# Minibinder mutants against a Verrucomicrobiota response regulator

Target sequence: MRVLVADDDRDMAAALADCVQACGHEVVDTVTSGGLAVIQSFARHAPDAVLLDILMPRCNGLTVCHALLSRAPKTRVIFISGSVDRVHPFVESCGSVACLSKPVSLIELRAALDAPAE

Starting binder sequence: MESLEEIIERARRLAYKAALEIAERGPVDMEDVAEAFRRLFKRFGLNDAPVEKVLRSSKSAEELFDRLLDELADELERRYFRELRQ

Computed backbone of the complex, before any changes:
Amino acid sequence: MRVLVADDDRDMAAALADCVQACGHEVVDTVTSGGLAVIQSFARHAPDAVLLDILMPRCNGLTVCHALLSRAPKTRVIFISGSVDRVHPFVESCGSVACLSKPVSLIELRAALDAPAE
Amino acid sequence: MESLEEIIERARRLAYKAALEIAERGPVDMEDVAEAFRRLFKRFGLNDAPVEKVLRSSKSAEELFDRLLDELADELERRYFRELRQ
């Protein structure tokens, strides 16, 4: 899959990108600067999947996810969060695929990326 | 009945959706952001004068976008509480 990584922590974004590549997938971009940057990268690259940090101080990842899915409903969104329990209601309502907790294991990420399409 | 939080969230979703539609045609610059928010303010029945003020004091499309999201939320909140007093 072609994967966009979005996390405002530069070290985390780089680590997630390495994990995606280790899973046998391509990283098309890493975005650390905010929601508009995620939108621009998504439009430019048309990724199959987005790894999206939900707790971004300048950007609500849930709101961005909702906008992306309204335009590209087949896109796989994988939320990366330190507080998985706090995202349950929104994740269920937006039809996203998965939510993984930090620190992200390679096994869990591979399972989320390789899962069958709905 | 839509709560204030629901109104603001709907406005934010529409802003990101507009940004995506613009980005599909090419790079998003500051004037694209400003025009998107002028339309969005109008859609919500708000005066769009704040868009010009924030545009003049912003240095990038990203900064402008974030600041206009905050401004839109603030204006919706002010109207919401004003209307409750009626």

## The site

The target was a response regulator from Verrucomicrobiota, or possibly one domain of it, and the binder was an 86-residue minibinder. Binder helix 1 lay across two target helices, with Y16 and L20 on a largely nonpolar patch formed by target G35, I39, T63, V64 and L68. On either side, binder E9 and R13 met target T63, and binder E21 and E24 met target R71. Binder V28, in a loop, made a backbone hydrogen bond to target Q40, while E62 and F65 of binder helix 4 rested on target L36.

All structures and binding outcomes here were computed, and none was measured. Each mutant was made from and compared with the working design, meaning the best design up to that point.

## Helix 1 and the target's helical face

The binder first received R13L/D70A, and the predicted outcome was an improvement. Binder L13 kept the arginine's contacts with target T63 and H66 and added A67, which binder K17 now touched too. Leucine plausibly suited this small, partly nonpolar surface. Binder position 70 had no lasting contact before or after, but the two effects were not separated. This mutant became the working design.

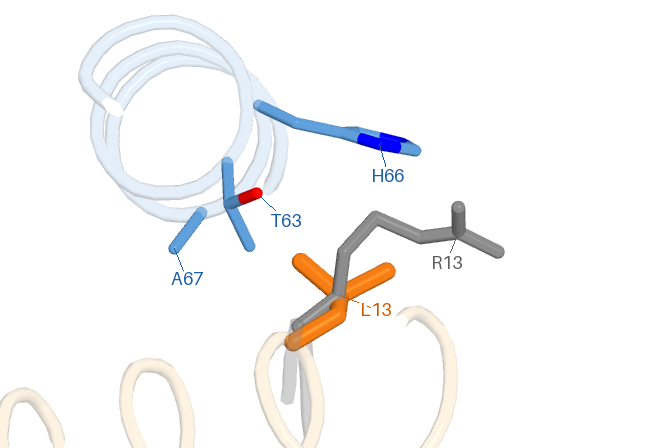
R13L, with the old side chain in gray, the new one in orange, and target T63, H66 and A67 in blue. Each close-up shows one of several predicted models, with close polar atoms joined by dashes; the text counts only contacts that most of the models share.

The L13Y/E24R/A61L mutant was predicted to bind less tightly than the working design. Binder Y13 reached target S70 but left T63, and binder L61 only grazed the target. Binder R24 replaced a salt bridge to target R71 with a nearby like charge, a probable penalty even though binder E21 took up the bridge. Binder A23 and V28 also lost target Q40.

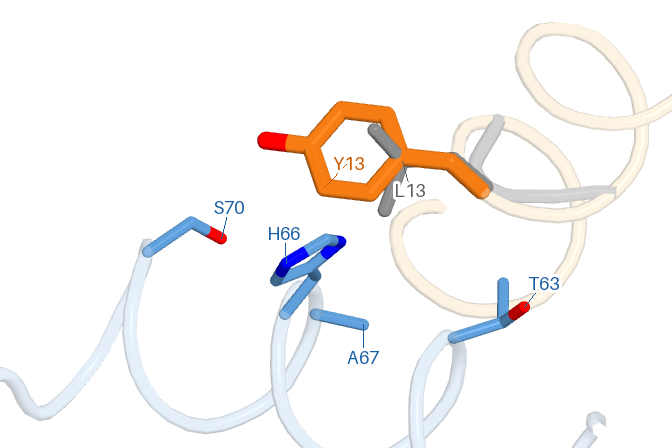
L13Y beside target T63, H66, A67 and S70.

As modelled, R12D/L20F/D66N engaged the target less strongly than the working design did. The larger F20 added target F42 to the leucine's contacts, while binder position 12 stayed marginal. Neutral N66 still touched target R58 but lost the salt bridge, and binder E9 left target T63. Those losses may have outweighed the added contact, or the ring may have fitted poorly.

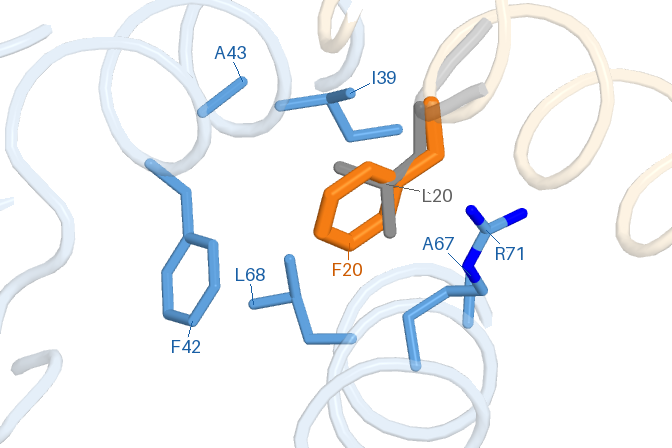
L20F among target I39, F42, L68 and R71.

With A23S/E62G, the predicted outcome was a steep decline. Binder S23 touched target Q40 as alanine had, but the hydrogen bond from binder V28 to Q40 disappeared. Glycine at binder position 62 gave up a hydrogen bond to target S33 and most of the contact with L36. Both new residues also favor helices less, which may have contributed.

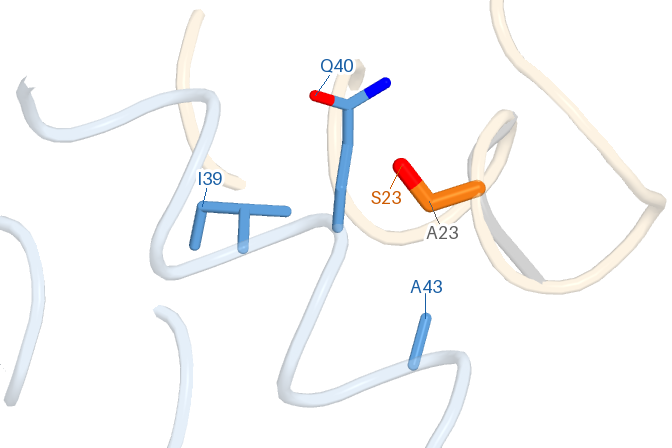
A23S near target I39, Q40 and A43.

## Helix 4 at target L36, and the binder's loops

The M30K/F65W mutant was expected to bind about as tightly as the working design. Tryptophan lay against target L36 as phenylalanine had, suggesting that this leucine accepted either ring. Position 30, in binder helix 2, remained off the interface, and binder A23 lost its contact with target Q40. Neither mutation was kept.

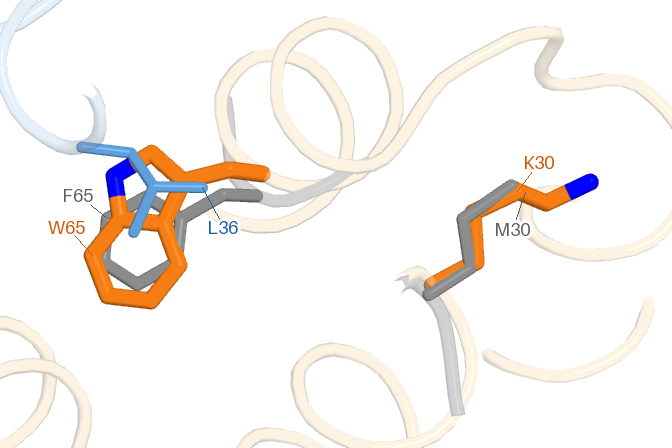
F65W and M30K, shown with target L36.

In the prediction, F65W/A73D engaged the target about as strongly as the working design did. Binder W65 again covered target L36, and position 73 of binder helix 4 made no lasting contact as either residue. Binder E9 stopped packing against target T63 at no evident cost.

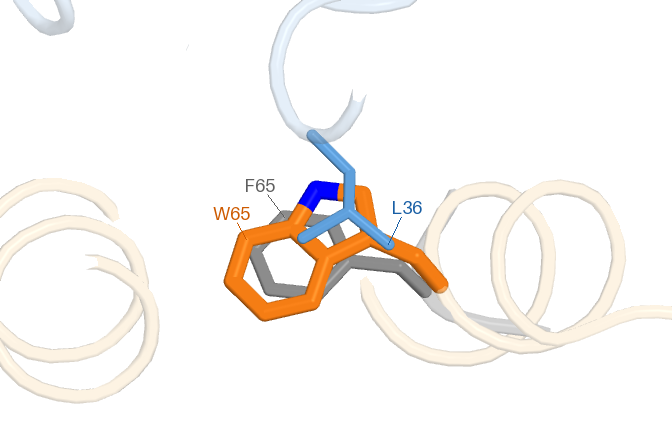
F65W next to target L36.

The next mutations were D29T/D48P/R85G, and predicted binding was essentially unchanged. These binder positions, two in loops and one late in helix 4, stayed clear of the target. Binder L20 lost target L68 and binder D66 lost its salt bridge to target R58, so neither interaction appeared indispensable. The working design still carried only R13L/D70A.

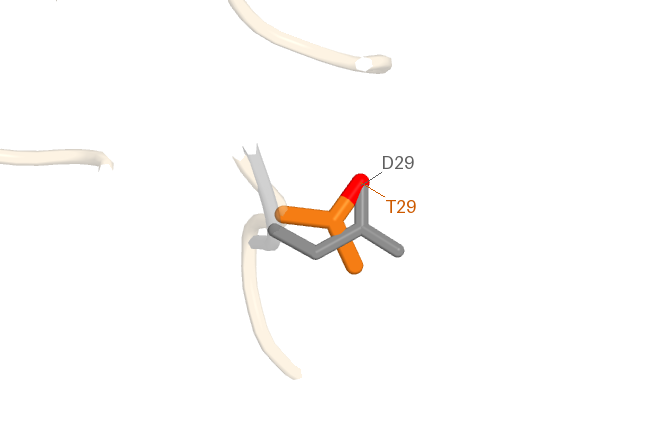
D29T, with no target residue close enough to be drawn.

## The central patch and its rim

The L13M/V33I mutant was predicted to bind less tightly than the working design. Methionine only brushed target T63, H66 and A67, where leucine had sat snugly, perhaps because its flexible chain filled the space less well. Binder position 33 still just grazed target L36. Binder K17 lost target A67, and target Q40 lost both its contact with binder A23 and its hydrogen bond with binder V28.

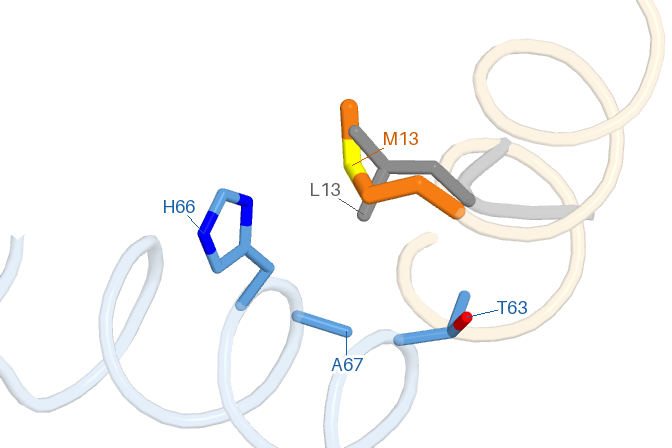
L13M beside target T63, H66 and A67.

As computed, L20F/F65Y engaged the target far less strongly than the working design did. Binder L20 had rested on target I39, L68 and R71, and binder F65 on target L36. The mutant could not be placed reliably, so no new contacts explained the result. Both mutants containing L20F had fared poorly, hinting that the ring was too bulky, though it was never tested alone.

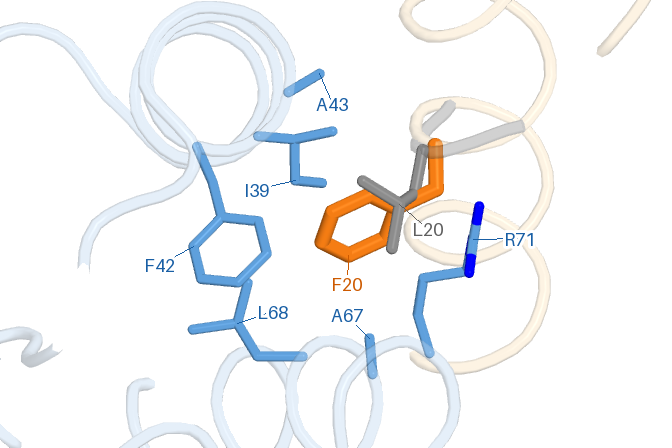
L20F with target I39, F42, A43, A67, L68 and R71.

E9Q/L13K/K17P altered binder helix 1, and the predicted outcome was a large decline. The original residues had covered target T63, H66 and A67, but the mutant gave no dependable bound arrangement. Proline may have disrupted the helix, since it cannot donate a backbone hydrogen bond, and lysine put a charge where leucine had packed.

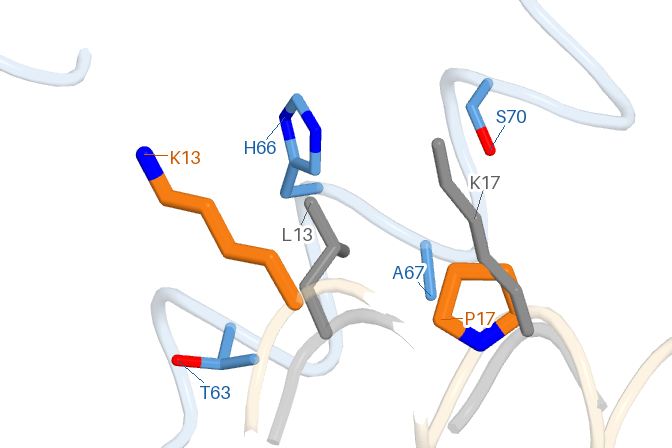
L13K and K17P near target T63, H66, A67 and S70.

The E9T/K17M/A23S mutant was expected to bind far less tightly than the working design. The shorter T9 lost the hydrogen bond to target T63, while binder M17 and S23 retained target A67 and Q40, respectively. Binder D66 separated from target R58. As in the earlier A23S mutant, binder V28 lost its hydrogen bond to target Q40, suggesting that serine disturbed this corner.

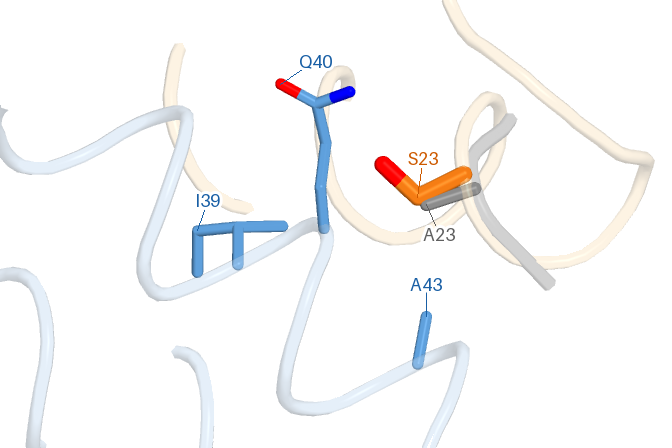
A23S with target I39, Q40 and A43.

## Around target Q40 and R58

In the model, R12K/A61Y/D66E engaged the target much less strongly than the working design did. Binder E66 preserved the salt bridge to target R58, and binder K12 stayed peripheral. Unlike alanine, Y61 pressed against target L36 and Q40, while binder A23 and V28 both lost Q40. The large ring may have displaced them.

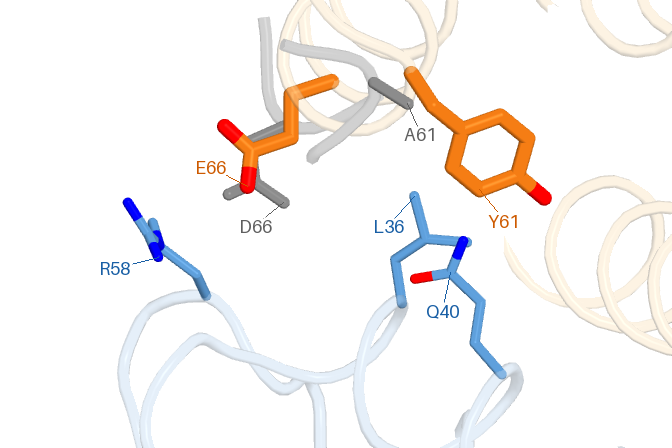
D66E and A61Y with target L36, Q40 and R58.

The binder next received A23P/E62Q, and predicted binding fell sharply. Binder Q62 traded the hydrogen bond to target S33 for bonds to the backbone of L36 and A37. However, binder P23 left target Q40, and the binder lost its V28 hydrogen bond, its E24 salt bridge and the contact of L20 with target L68. Proline plausibly distorted the end of helix 1.

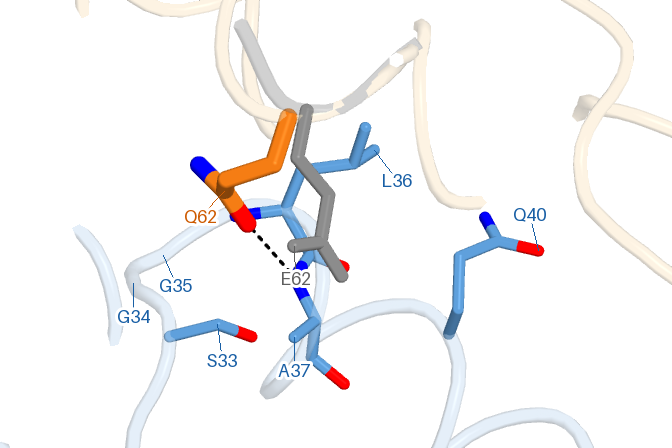
E62Q beside target S33, G34, L36 and A37.

The L20Q/F65Y/L69E mutant was predicted to bind much less tightly than the working design. Binder Q20 kept the leucine's neighbors and added target A67, binder Y65 stayed on target L36, and position 69 remained off the interface. Binder A23 lost target Q40, and binder E62 its bond to target S33. All three mutations added polarity, so burying polar groups or weakening the fold could have been responsible.

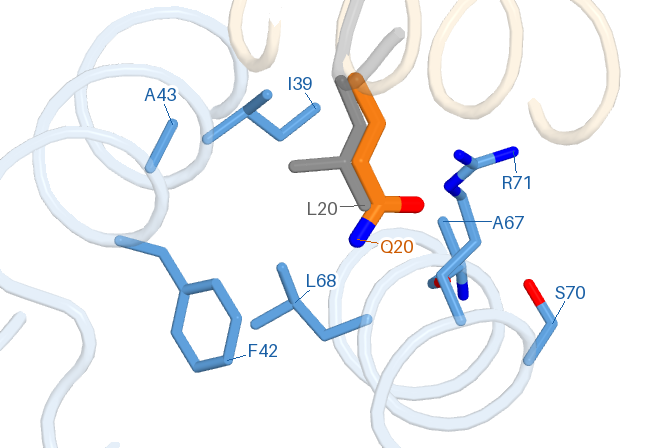
L20Q among target I39, A67, L68 and R71.

As modelled, R12M/D66Q engaged the target about as strongly as the working design did. Binder Q66 replaced the salt bridge to target R58 with a hydrogen bond to its backbone. Binder M12 settled onto target N60 and T63, which arginine had only skimmed, and binder Y16 bonded to the backbone of target C59. These gains may have offset the hydrogen bonds lost by binder E9 and E62. The mutant was not carried forward.

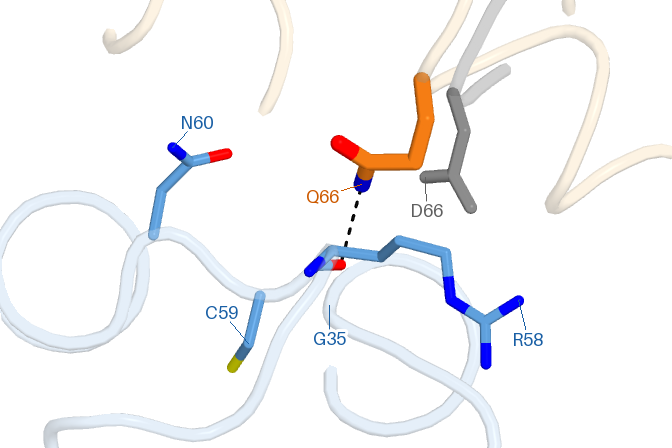
D66Q near target G35, R58, C59 and N60.

With F65W/D66I, the predicted outcome was a decline. Binder W65 stayed on target L36, but I66 touched target R58 without a salt bridge, and binder E62 lost its bond to target S33. Because F65W had been tolerated twice, the likelier cause was isoleucine, which offered the arginine no polar partner.

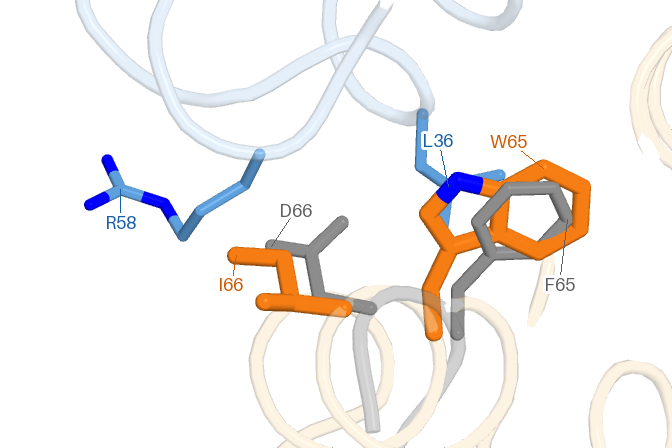
D66I and F65W with target L36 and R58.

## The binder's body and the edges of the site

The L14A/E31G/F65W mutant was predicted to bind more tightly than the working design. Binder W65 lay on target L36 as phenylalanine had, and binder positions 14 and 31, in helices 1 and 2, made no lasting contact before or after. The contacts did not explain the gain, and earlier mutants with F65W had shown none. All three mutations entered the working design.

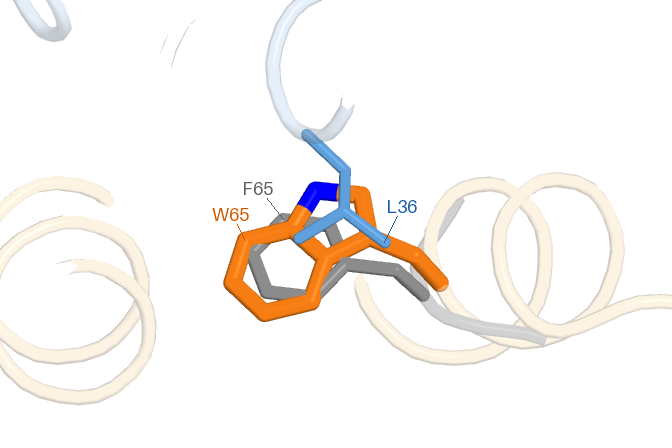
F65W beside target L36.

In the prediction, L40V/L64V/L76A engaged the target less strongly than the new working design did. None of these positions in binder helices 2 and 4 held a target contact in either form, yet binder Y16 stopped packing against target N60. Shrinking three leucines may have loosened the fold that supported the interface.

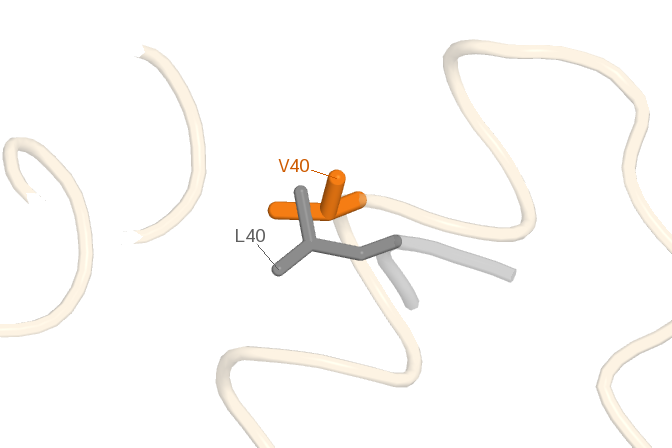
L40V, with no target residue near enough to be shown.

The binder then received E24W/V28Q/W65P, and the predicted outcome was a steep decline. Binder W24 lay against target F42, A43 and R71, leaving the salt bridge to binder E21. Binder Q28 lost target Q40, which bonded to the backbone of binder E62 instead. Binder P65 still touched target L36, but probably strained helix 4. The replacement contacts apparently did not compensate.

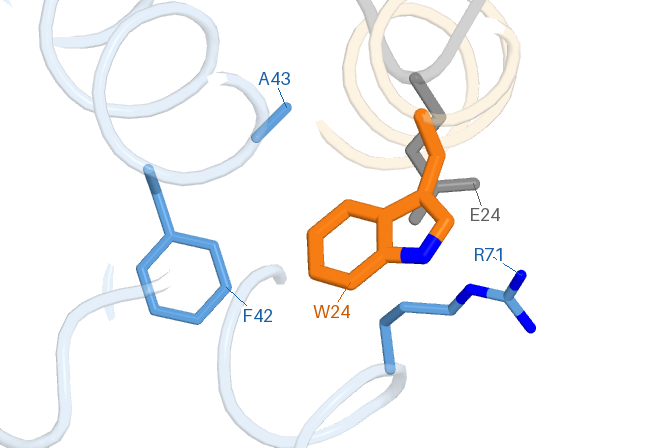
E24W beside target F42, A43 and R71.

## The whole interface

The best design overall carried R13L/D70A and L14A/E31G/F65W. It was predicted to bind better than the starting binder, and its interface was modelled with confidence.

Final binder sequence: MESLEEIIERARLAAYKAALEIAERGPVDMGDVAEAFRRLFKRFGLNDAPVEKVLRSSKSAEELWDRLLAELADELERRYFRELRQ

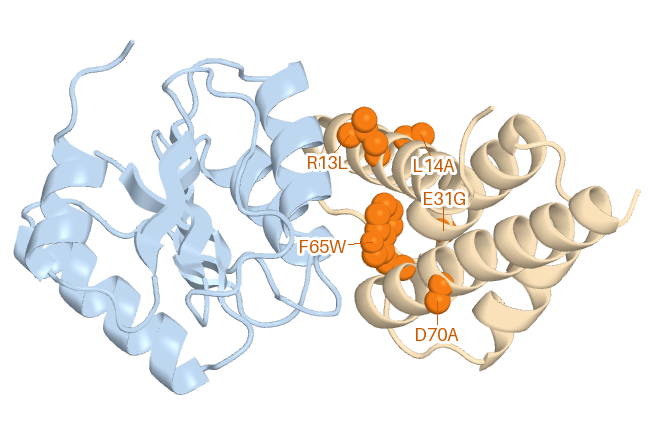
The final complex, with the target in pale blue, the binder in pale orange and the side chains that differ from the start as orange spheres.

## What the target wanted from a binder

The predictions favored a largely nonpolar stripe on binder helix 1, with leucine at 13 against target T63, H66 and A67, and leucine at 20 against target I39 and R71. Between them, binder Y16, which was never mutated, covered target G35, I39, T63 and V64 and hydrogen-bonded to N60 and the C59 backbone. On helix 4, they favored tryptophan or phenylalanine at 65 over target L36.

Around the rim, the favored design paired acidic binder E24 and D66 with target R71 and R58, although a mutant with glutamine at 66 held level. Binder E9 and E62 supplied hydrogen bonds to target T63 and S33, and binder K17 leaned on target A67. Every mutant that lost the bond between the binder V28 backbone and target Q40 was predicted to bind more weakly, and small alanines at binder positions 23 and 61 seemed to protect it.

Because mutations came in groups, the features to avoid were inferred. The predictions disfavored designs with prolines in the contacting helices, a positive charge facing target R71, bulkier or polar replacements for binder L13 and L20, crowding around target Q40, or several supporting leucines trimmed at once.